Q: The target is a bacterial KTSC domain-containing protein: MERYKNTGGNSGISFFETGTDYILVKFSDTARPYKYSYQKAGCCHVEKMKALARKGSGLNTYINQYVKDLYD

The starting binder is a nanobody: QVQLAETGGGLVQPGGARTLSCAASESLSDKYIMGWYRQAPGKPRELVAEIAKDTGSSYGDSLKGRFTISRDNAANTVNLQMNNLAPEDTALYYCNALDFWTGNYKLYWGQGTQVTVSS

Predicted structure:
Amino acid sequence: MERYKNTGGNSGISFFETGTDYILVKFSDTARPYKYSYQKAGCCHVEKMKALARKGSGLNTYINQYVKDLYD
Amino acid sequence: QVQLAETGGGLVQPGGARTLSCAASESLSDKYIMGWYRQAPGKPRELVAEIAKDTGSSYGDSLKGRFTISRDNAANTVNLQMNNLAPEDTALYYCNALDFWTGNYKLYWGQGTQVTVSS
Repeated sequence: MERYKNTGGNSGISFFETGTDYILVKFSDTARPYKYSYQKAGCCHVEKMKALARKGSGLNTYINQYVKDLYD
Repeated sequence: QVQLAETGGGLVQPGGARTLSCAASESLSDKYIMGWYRQAPGKPRELVAEIAKDTGSSYGDSLKGRFTISRDNAANTVNLQMNNLAPEDTALYYCNALDFWTGNYKLYWGQGTQVTVSS
């Protein structure tokens, strides 16, 4: 797993882990992580989320706007 | 499977300090995100602090500066130093350990330790 840099300073995400067809996201206010997979969220969303996660900004906003309920 | 046990709770006066300790039943490895959470009566559980090896620590809003999380690898514990305690810090404090691997996770909780701040 990797720490989310949170360069925007207002993100609710602390850690993430990526795999070939998924991203796991740990939100700061929730103890369990959430998995977003190709099968459930689609590859385009998952790959965009990986890019935002590595960048360290925009991931929480993206999740809320596009994939809010598309976790496994 | 990791078992976690919190100690260090109790009654403390306003302005006081206290250290909570979370002992693990097996060696804490690089893969765990260790955390402290608290729940006051009638409120939702909230993050106090979390720590991971090599990535450092983070704190819940408004708690930074008063609370410090640290890992003691020799003692196999994760500690929470709390300073300048106030009645609003009264809560049941829980330790947890979170492990991510290959598209999965395991989350372990302790039983909790009560901290009560009163005059």

How does it sit on the target?

A: Every structure and binding effect here comes from computation rather than experiment. Numbering runs sequentially along each chain, not by an antibody scheme.

The nanobody covers several strands and their neighbouring loops. Its Ile33 in CDR1 and Ala52 in CDR2 rest on target Phe15, while its Glu50, also in CDR2, forms a salt bridge with target Lys26. CDR3 spreads over target Pro33 and reaches Glu17 and Tyr22, and the binder's framework residues Tyr37 and Trp109 meet target Ala31. This is the first working design, and a mutant replaces it only by doing better.

Q: Binder Ala52 lies against target Phe15, and binder Ser57, also in CDR2, grazes target Arg3. What does A52V/S57R do?

A: The mutant is predicted to bind more weakly, and has no reliable placement on the target. Valine may crowd target Phe15, or arginine may repel target Arg3, but the two swaps cannot be separated.

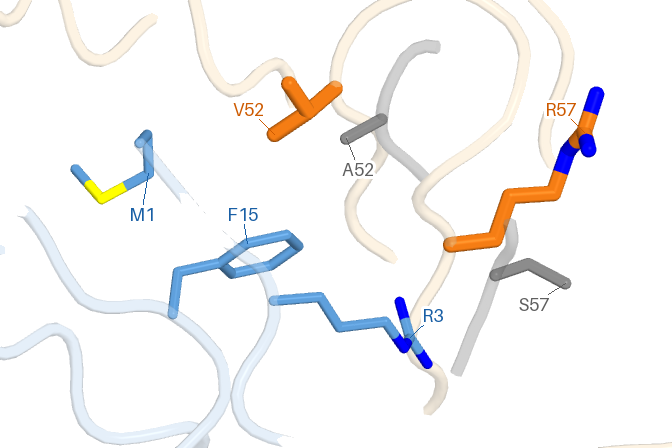
A52V/S57R near target Met1, Arg3 and Phe15, with old side chains gray, new ones orange and target residues blue. Throughout, dashed lines are the polar contacts of just the one model drawn; the text goes by what most predictions agree on, which may be fewer bonds.

Q: In CDR3, the Gly103 backbone hydrogen-bonds to target Tyr22 and Lys35, and binder Leu107 touches target Ala31 and Arg32. How does G103K/L107V fare?

A: Predicted affinity falls. The binding arrangement is uncertain, so contacts cannot show which swap is responsible.

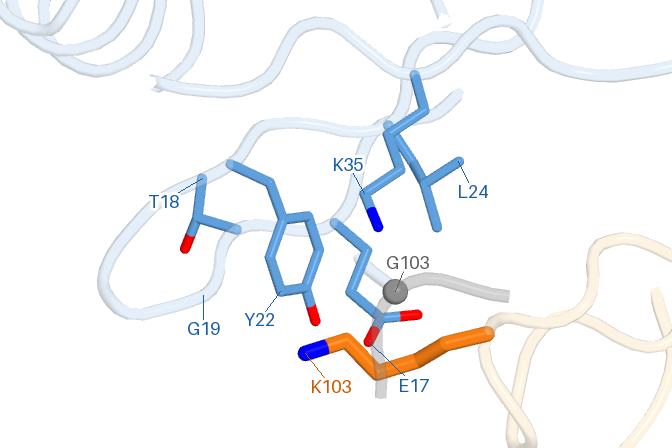
G103K laid onto the earlier design's pose, near target Glu17, Tyr22, Leu24 and Lys35.

Q: Also in CDR3, Asn96 brushes target Ala31, while Leu98 rests on target Lys26 and Pro33. What about N96V/L98N?

A: The modelled interaction gets weaker, and no clear pose emerges. A polar asparagine may be a poor substitute for leucine against the target's proline ring, though the valine could also contribute.

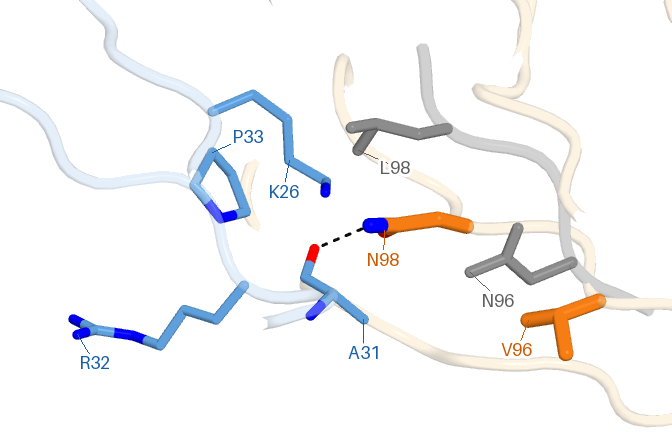
N96V/L98N near target Lys26, Ala31, Arg32 and Pro33.

Q: And G103K alone, at the glycine whose backbone bonds to target Tyr22 and Lys35?

A: The predicted effect is negative, again without a dependable pose, so this swap is unfavorable even without L107V. The loop may need glycine's flexibility, or a positive charge may sit poorly beside target Lys35.

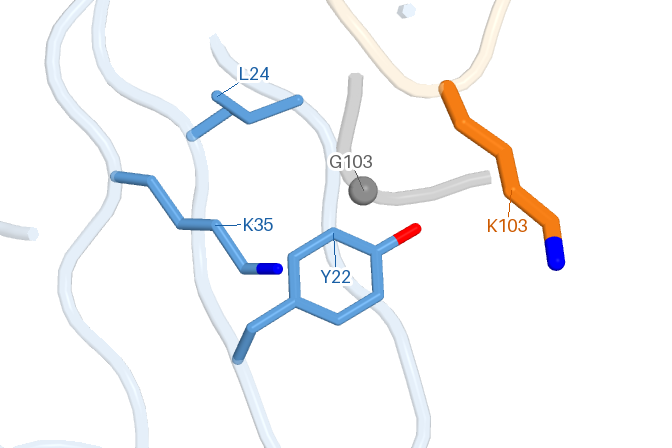
G103K laid onto the earlier design's pose, near target Tyr22, Leu24 and Lys35.

Q: Binder Ile33 touches target Met1 and Phe15. What happens with I33L?

A: Predicted affinity rises, and this becomes the working design. Leu33 keeps target Phe15 and reaches Lys26. Binder Leu47 now meets target Ser28, and binder Thr55 engages target Met1 and Glu2, although CDR3 gives up some packing on target Lys26 and Pro33. Leucine branches farther from the backbone, which may let the surfaces settle together differently.

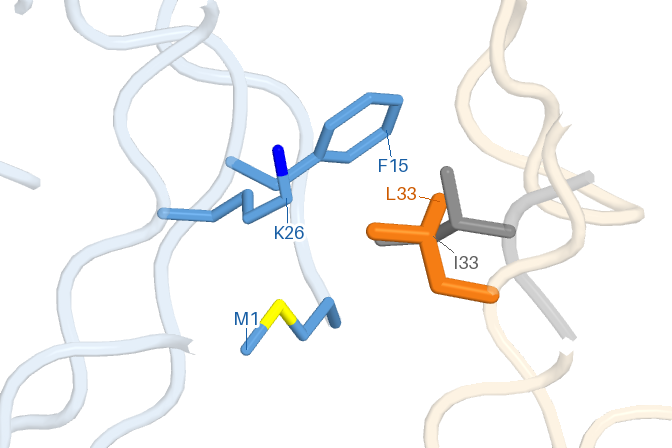
I33L near target Met1, Phe15 and Lys26.

Q: Ser58 in CDR2 skims target Arg3, Ser14 and Phe15, and Thr102 in CDR3 now has no lasting contact. What does S58Y/T102G give?

A: A mutant predicted to bind much more tightly, so both swaps join the working design. Tyr58 lies across target Arg3, Ser14, Phe15 and Ser28 and hydrogen-bonds to Asn10, while binder Gly102 only grazes target Tyr22. Binder Lys31 gains a salt bridge to target Glu17 and a backbone hydrogen bond to target Met1. The ring plausibly fills space that serine leaves empty, but the glycine may help too.

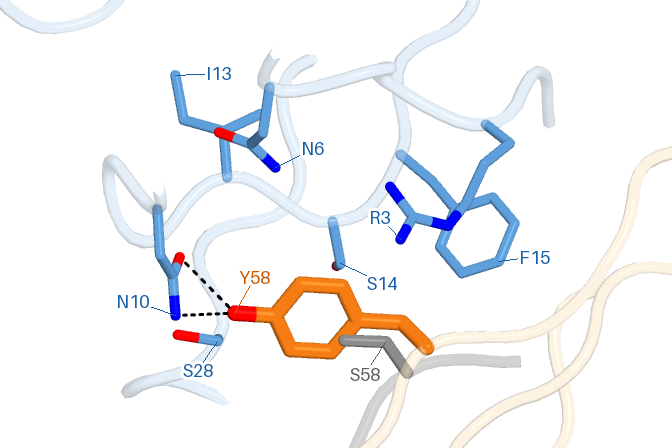
S58Y near target Arg3, Asn10, Ser14, Phe15 and Ser28.

Q: Binder Ala52 still meets target Phe15, and Tyr105 in CDR3 hydrogen-bonds to target Arg32 and lies on it and Pro33. How about A52L/Y105L?

A: The modelled interaction gets far weaker. Leu52 adds contact with target Met1, but Leu105 trades target Arg32 for Leu24, and binder Lys31 loses its links. Losing the tyrosine's hold on the arginine may matter, as may extra bulk at position 52.

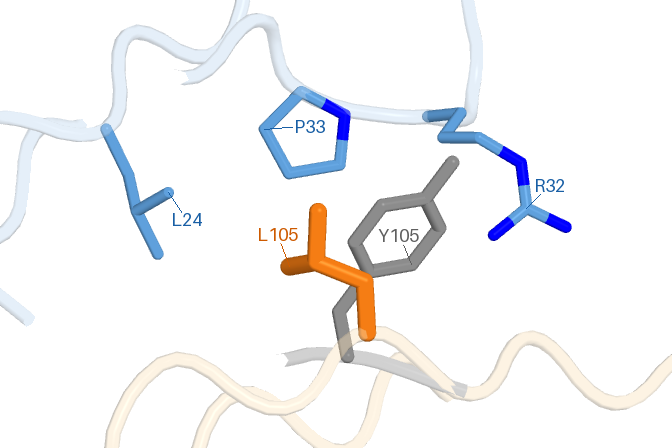
Y105L near target Leu24, Arg32 and Pro33.

Q: Binder Tyr58 spans target Arg3, Asn10, Ser14, Phe15 and Ser28. What does Y58D do?

A: It makes the nanobody less likely to bind, by the model. Asp58 forms a salt bridge with target Arg3 and a hydrogen bond to Ser28, but no longer reaches Phe15 or Asn10. Those polar gains apparently cannot replace the ring's coverage.

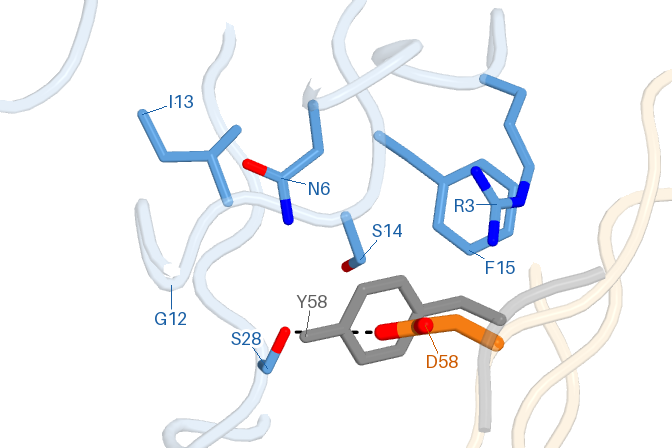
Y58D near target Arg3, Ser14, Phe15 and Ser28.

Q: And Y58W, putting a larger ring on that same patch?

A: Predicted affinity falls. Trp58 keeps only target Ser14 and Ser28, and binder Lys31 lets go of target Met1 and Glu17. Tyrosine's shape and hydroxyl seem to matter beyond its being aromatic.

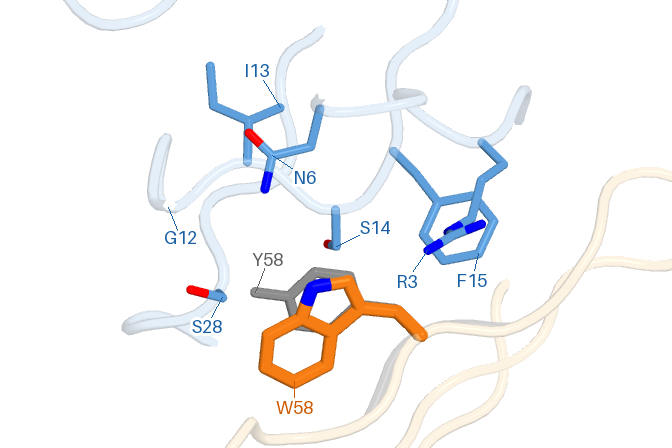
Y58W near target Arg3, Ser14, Phe15 and Ser28.

Q: What about replacing that tyrosine with a small hydroxyl-bearing residue, Y58T?

A: This mutant is predicted to bind more weakly. Thr58 touches target Arg3, Ser14 and Phe15 but misses Ser28 and Asn10, and binder Asp61 also loses its bond to that asparagine. Threonine is probably too short to span the patch.

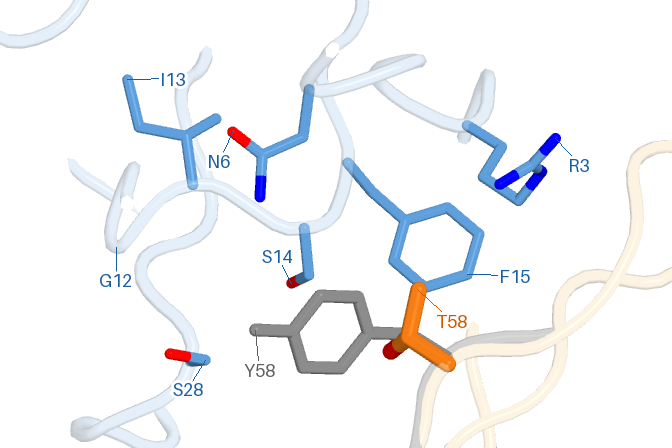
Y58T near target Arg3, Ser14, Phe15 and Ser28.

Q: Binder Glu50 pairs with target Lys26, hydrogen-bonds to Ser14 and touches Phe15. What happens with E50I/Y58S, which also returns Tyr58 to serine?

A: The predicted effect is strongly negative. Ile50 scarcely reaches target Ser14, Ser58 holds no stable contact, and binder Lys31 disengages. Removing a charge pair and the ring together probably strips CDR2 of much of its grip.

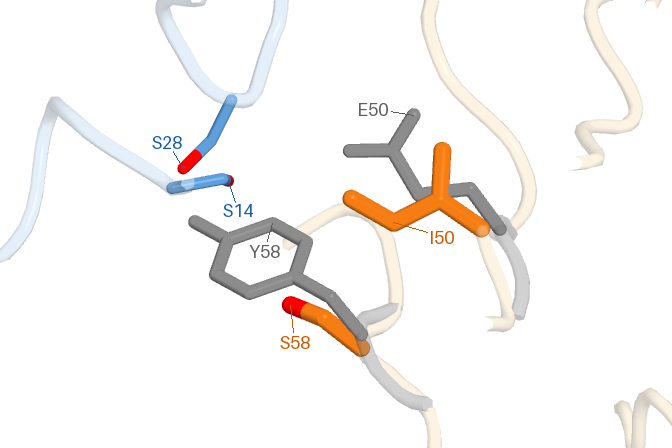
E50I/Y58S near target Ser14 and Ser28, with the old binder laid onto the new pose.

Q: Binder Leu33 sits against target Phe15 and Lys26. How does L33Y fare?

A: Predicted affinity falls sharply, and the nanobody has no trustworthy placement. Tyrosine may be too large for a space that suits leucine.

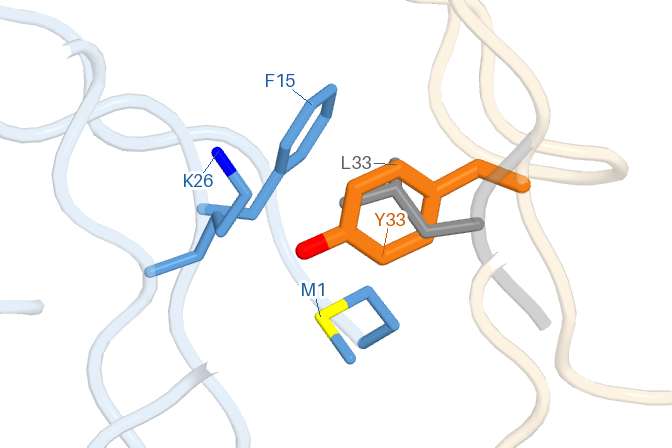
L33Y near target Met1, Phe15 and Lys26.

Q: L33I/F100L changes that same leucine along with Phe100 in CDR3, which covers target Met1, Leu24 and Pro33. What follows?

A: The modelled interaction gets much weaker. Leu100 keeps the same partners, but Ile33 trades target Lys26 for Met1, and binder Lys31 loses its contacts. The earlier I33L result suggests that reversing it contributes, though F100L is not tested alone.

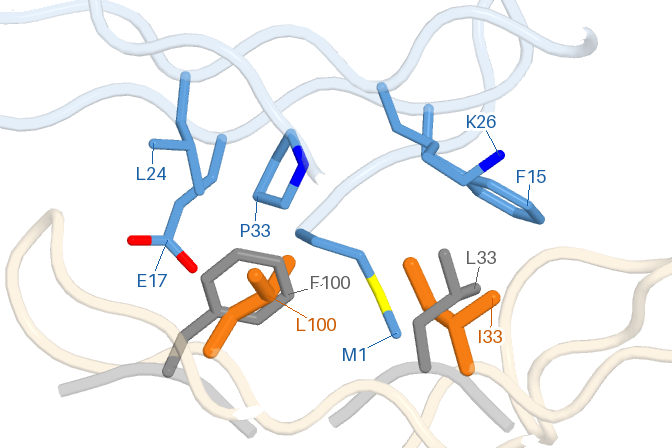
L33I/F100L near target Met1, Phe15, Leu24, Lys26 and Pro33.

Q: Thr55 in CDR2 bonds to the backbone of target Met1 and touches Glu2. What if it changes along with binder Leu33, as L33G/T55K?

A: By the model, the mutant is far less likely to bind, and its pose is unresolved. Glycine leaves no side chain to meet target Phe15, and lysine may not reproduce threonine's short hydrogen bond. Either could be costly.

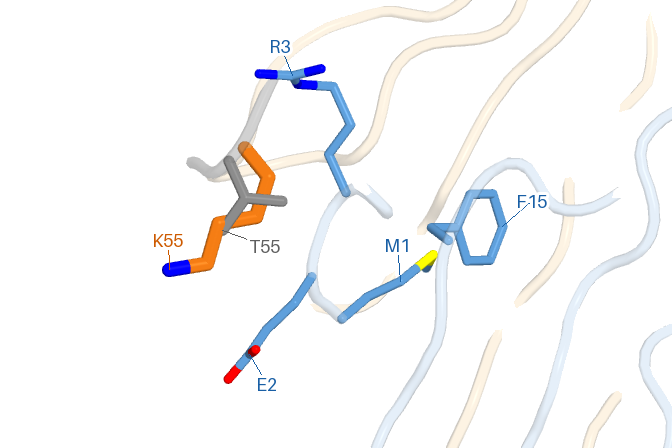
T55K near target Met1, Glu2, Arg3 and Phe15.

Q: Binder Glu50 holds target Ser14, Phe15 and Lys26, and the backbone of binder Ser57 now bonds to target Arg3. What does E50H/S57F do?

A: It is predicted to bind far more weakly. His50 and Phe57 make only glancing contacts, and target Glu17 passes from binder Lys31 to CDR3. The lost salt bridges are a plausible cause, but neither swap is isolated.

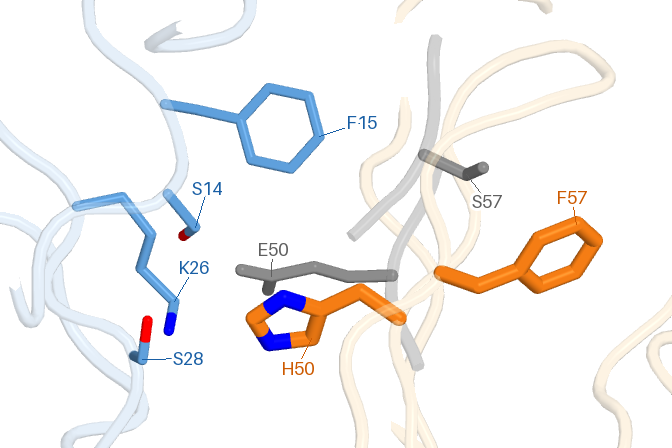
E50H/S57F near target Ser14, Phe15, Lys26 and Ser28.

Q: Tyr32 in CDR1 has no persistent contact, while binder Phe100 lies on target Met1, Leu24 and Pro33. How about Y32N/F100I?

A: The predicted effect is positive, and both swaps enter the working design. Asn32 just brushes target Met1, and Ile100 keeps target Met1 and Leu24 but leaves Pro33. Binder Lys31 also loses its backbone bond, so the contacts do not explain the gain.

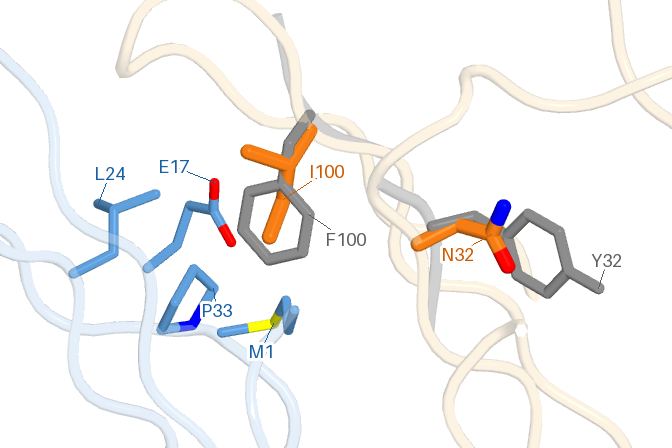
Y32N/F100I near target Met1, Glu17, Leu24 and Pro33.

Q: Binder Glu50 still bonds to target Ser14 and Lys26, and the backbone of binder Gly103 to target Tyr22. What comes of E50L/G103N?

A: Predicted affinity falls. Leu50 touches target Phe15 and Lys26 without the polar bonds, and Asn103 bonds to target Lys35 instead of Tyr22. Binder Thr55 and Tyr105 lose hydrogen bonds to target Arg3 and Arg32, respectively. Packing alone may not replace glutamate, and the loop may prefer glycine.

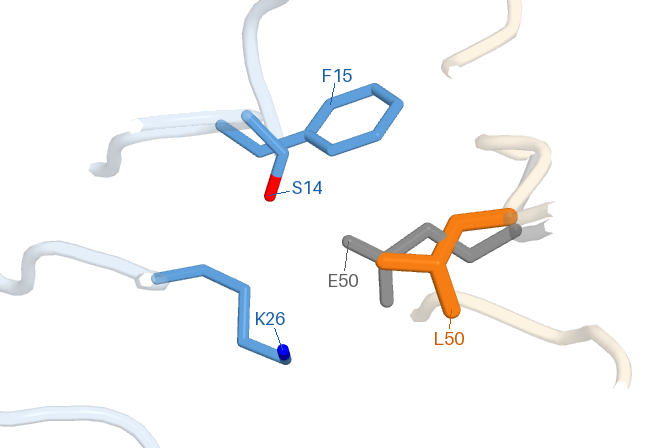
E50L near target Ser14, Phe15 and Lys26.

Q: Which design comes out best overall?

A: The one carrying Y32N/I33L/S58Y/F100I/T102G. It is predicted to bind much more tightly than the start, with a confidently modelled interface.

Its sequence is: QVQLAETGGGLVQPGGARTLSCAASESLSDKNLMGWYRQAPGKPRELVAEIAKDTGSYYGDSLKGRFTISRDNAANTVNLQMNNLAPEDTALYYCNALDIWGGNYKLYWGQGTQVTVSS

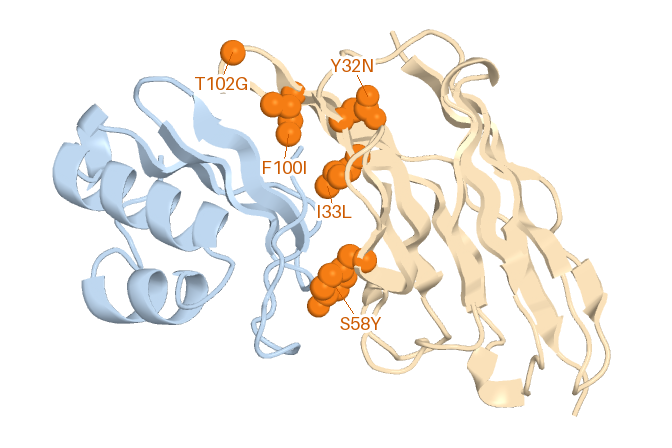
The final complex, with the target pale blue, the binder pale orange and side chains that differ from the start as orange spheres.

Q: What does this target want from a binder?

A: The predictions favor close packing around target Phe15, bordered by polar bonds. Single swaps give the clearest evidence. At binder position 33, leucine against target Phe15 and Lys26 beats isoleucine and tyrosine. At position 58, tyrosine beats aspartate, tryptophan and threonine, although in the final complex its steady partners are just target Ser14 and Ser28.

Paired swaps suggest keeping binder Glu50 for target Lys26 and Ser14, a small Ala52 beside target Phe15, and Thr55 and Ser57 along the target's first residues. Binder Lys31 supplies a salt bridge to target Glu17 that many poorer mutants lack. In CDR3, the predictions favor nonpolar Leu98 and Ile100 over target Pro33, Met1 and Leu24, Tyr105 on target Arg32, and Gly103 by target Tyr22.

They argue against a bulky ring at binder position 33 and lysine at 103, and, less directly, against enlarging position 52 or removing the negative charge at 50.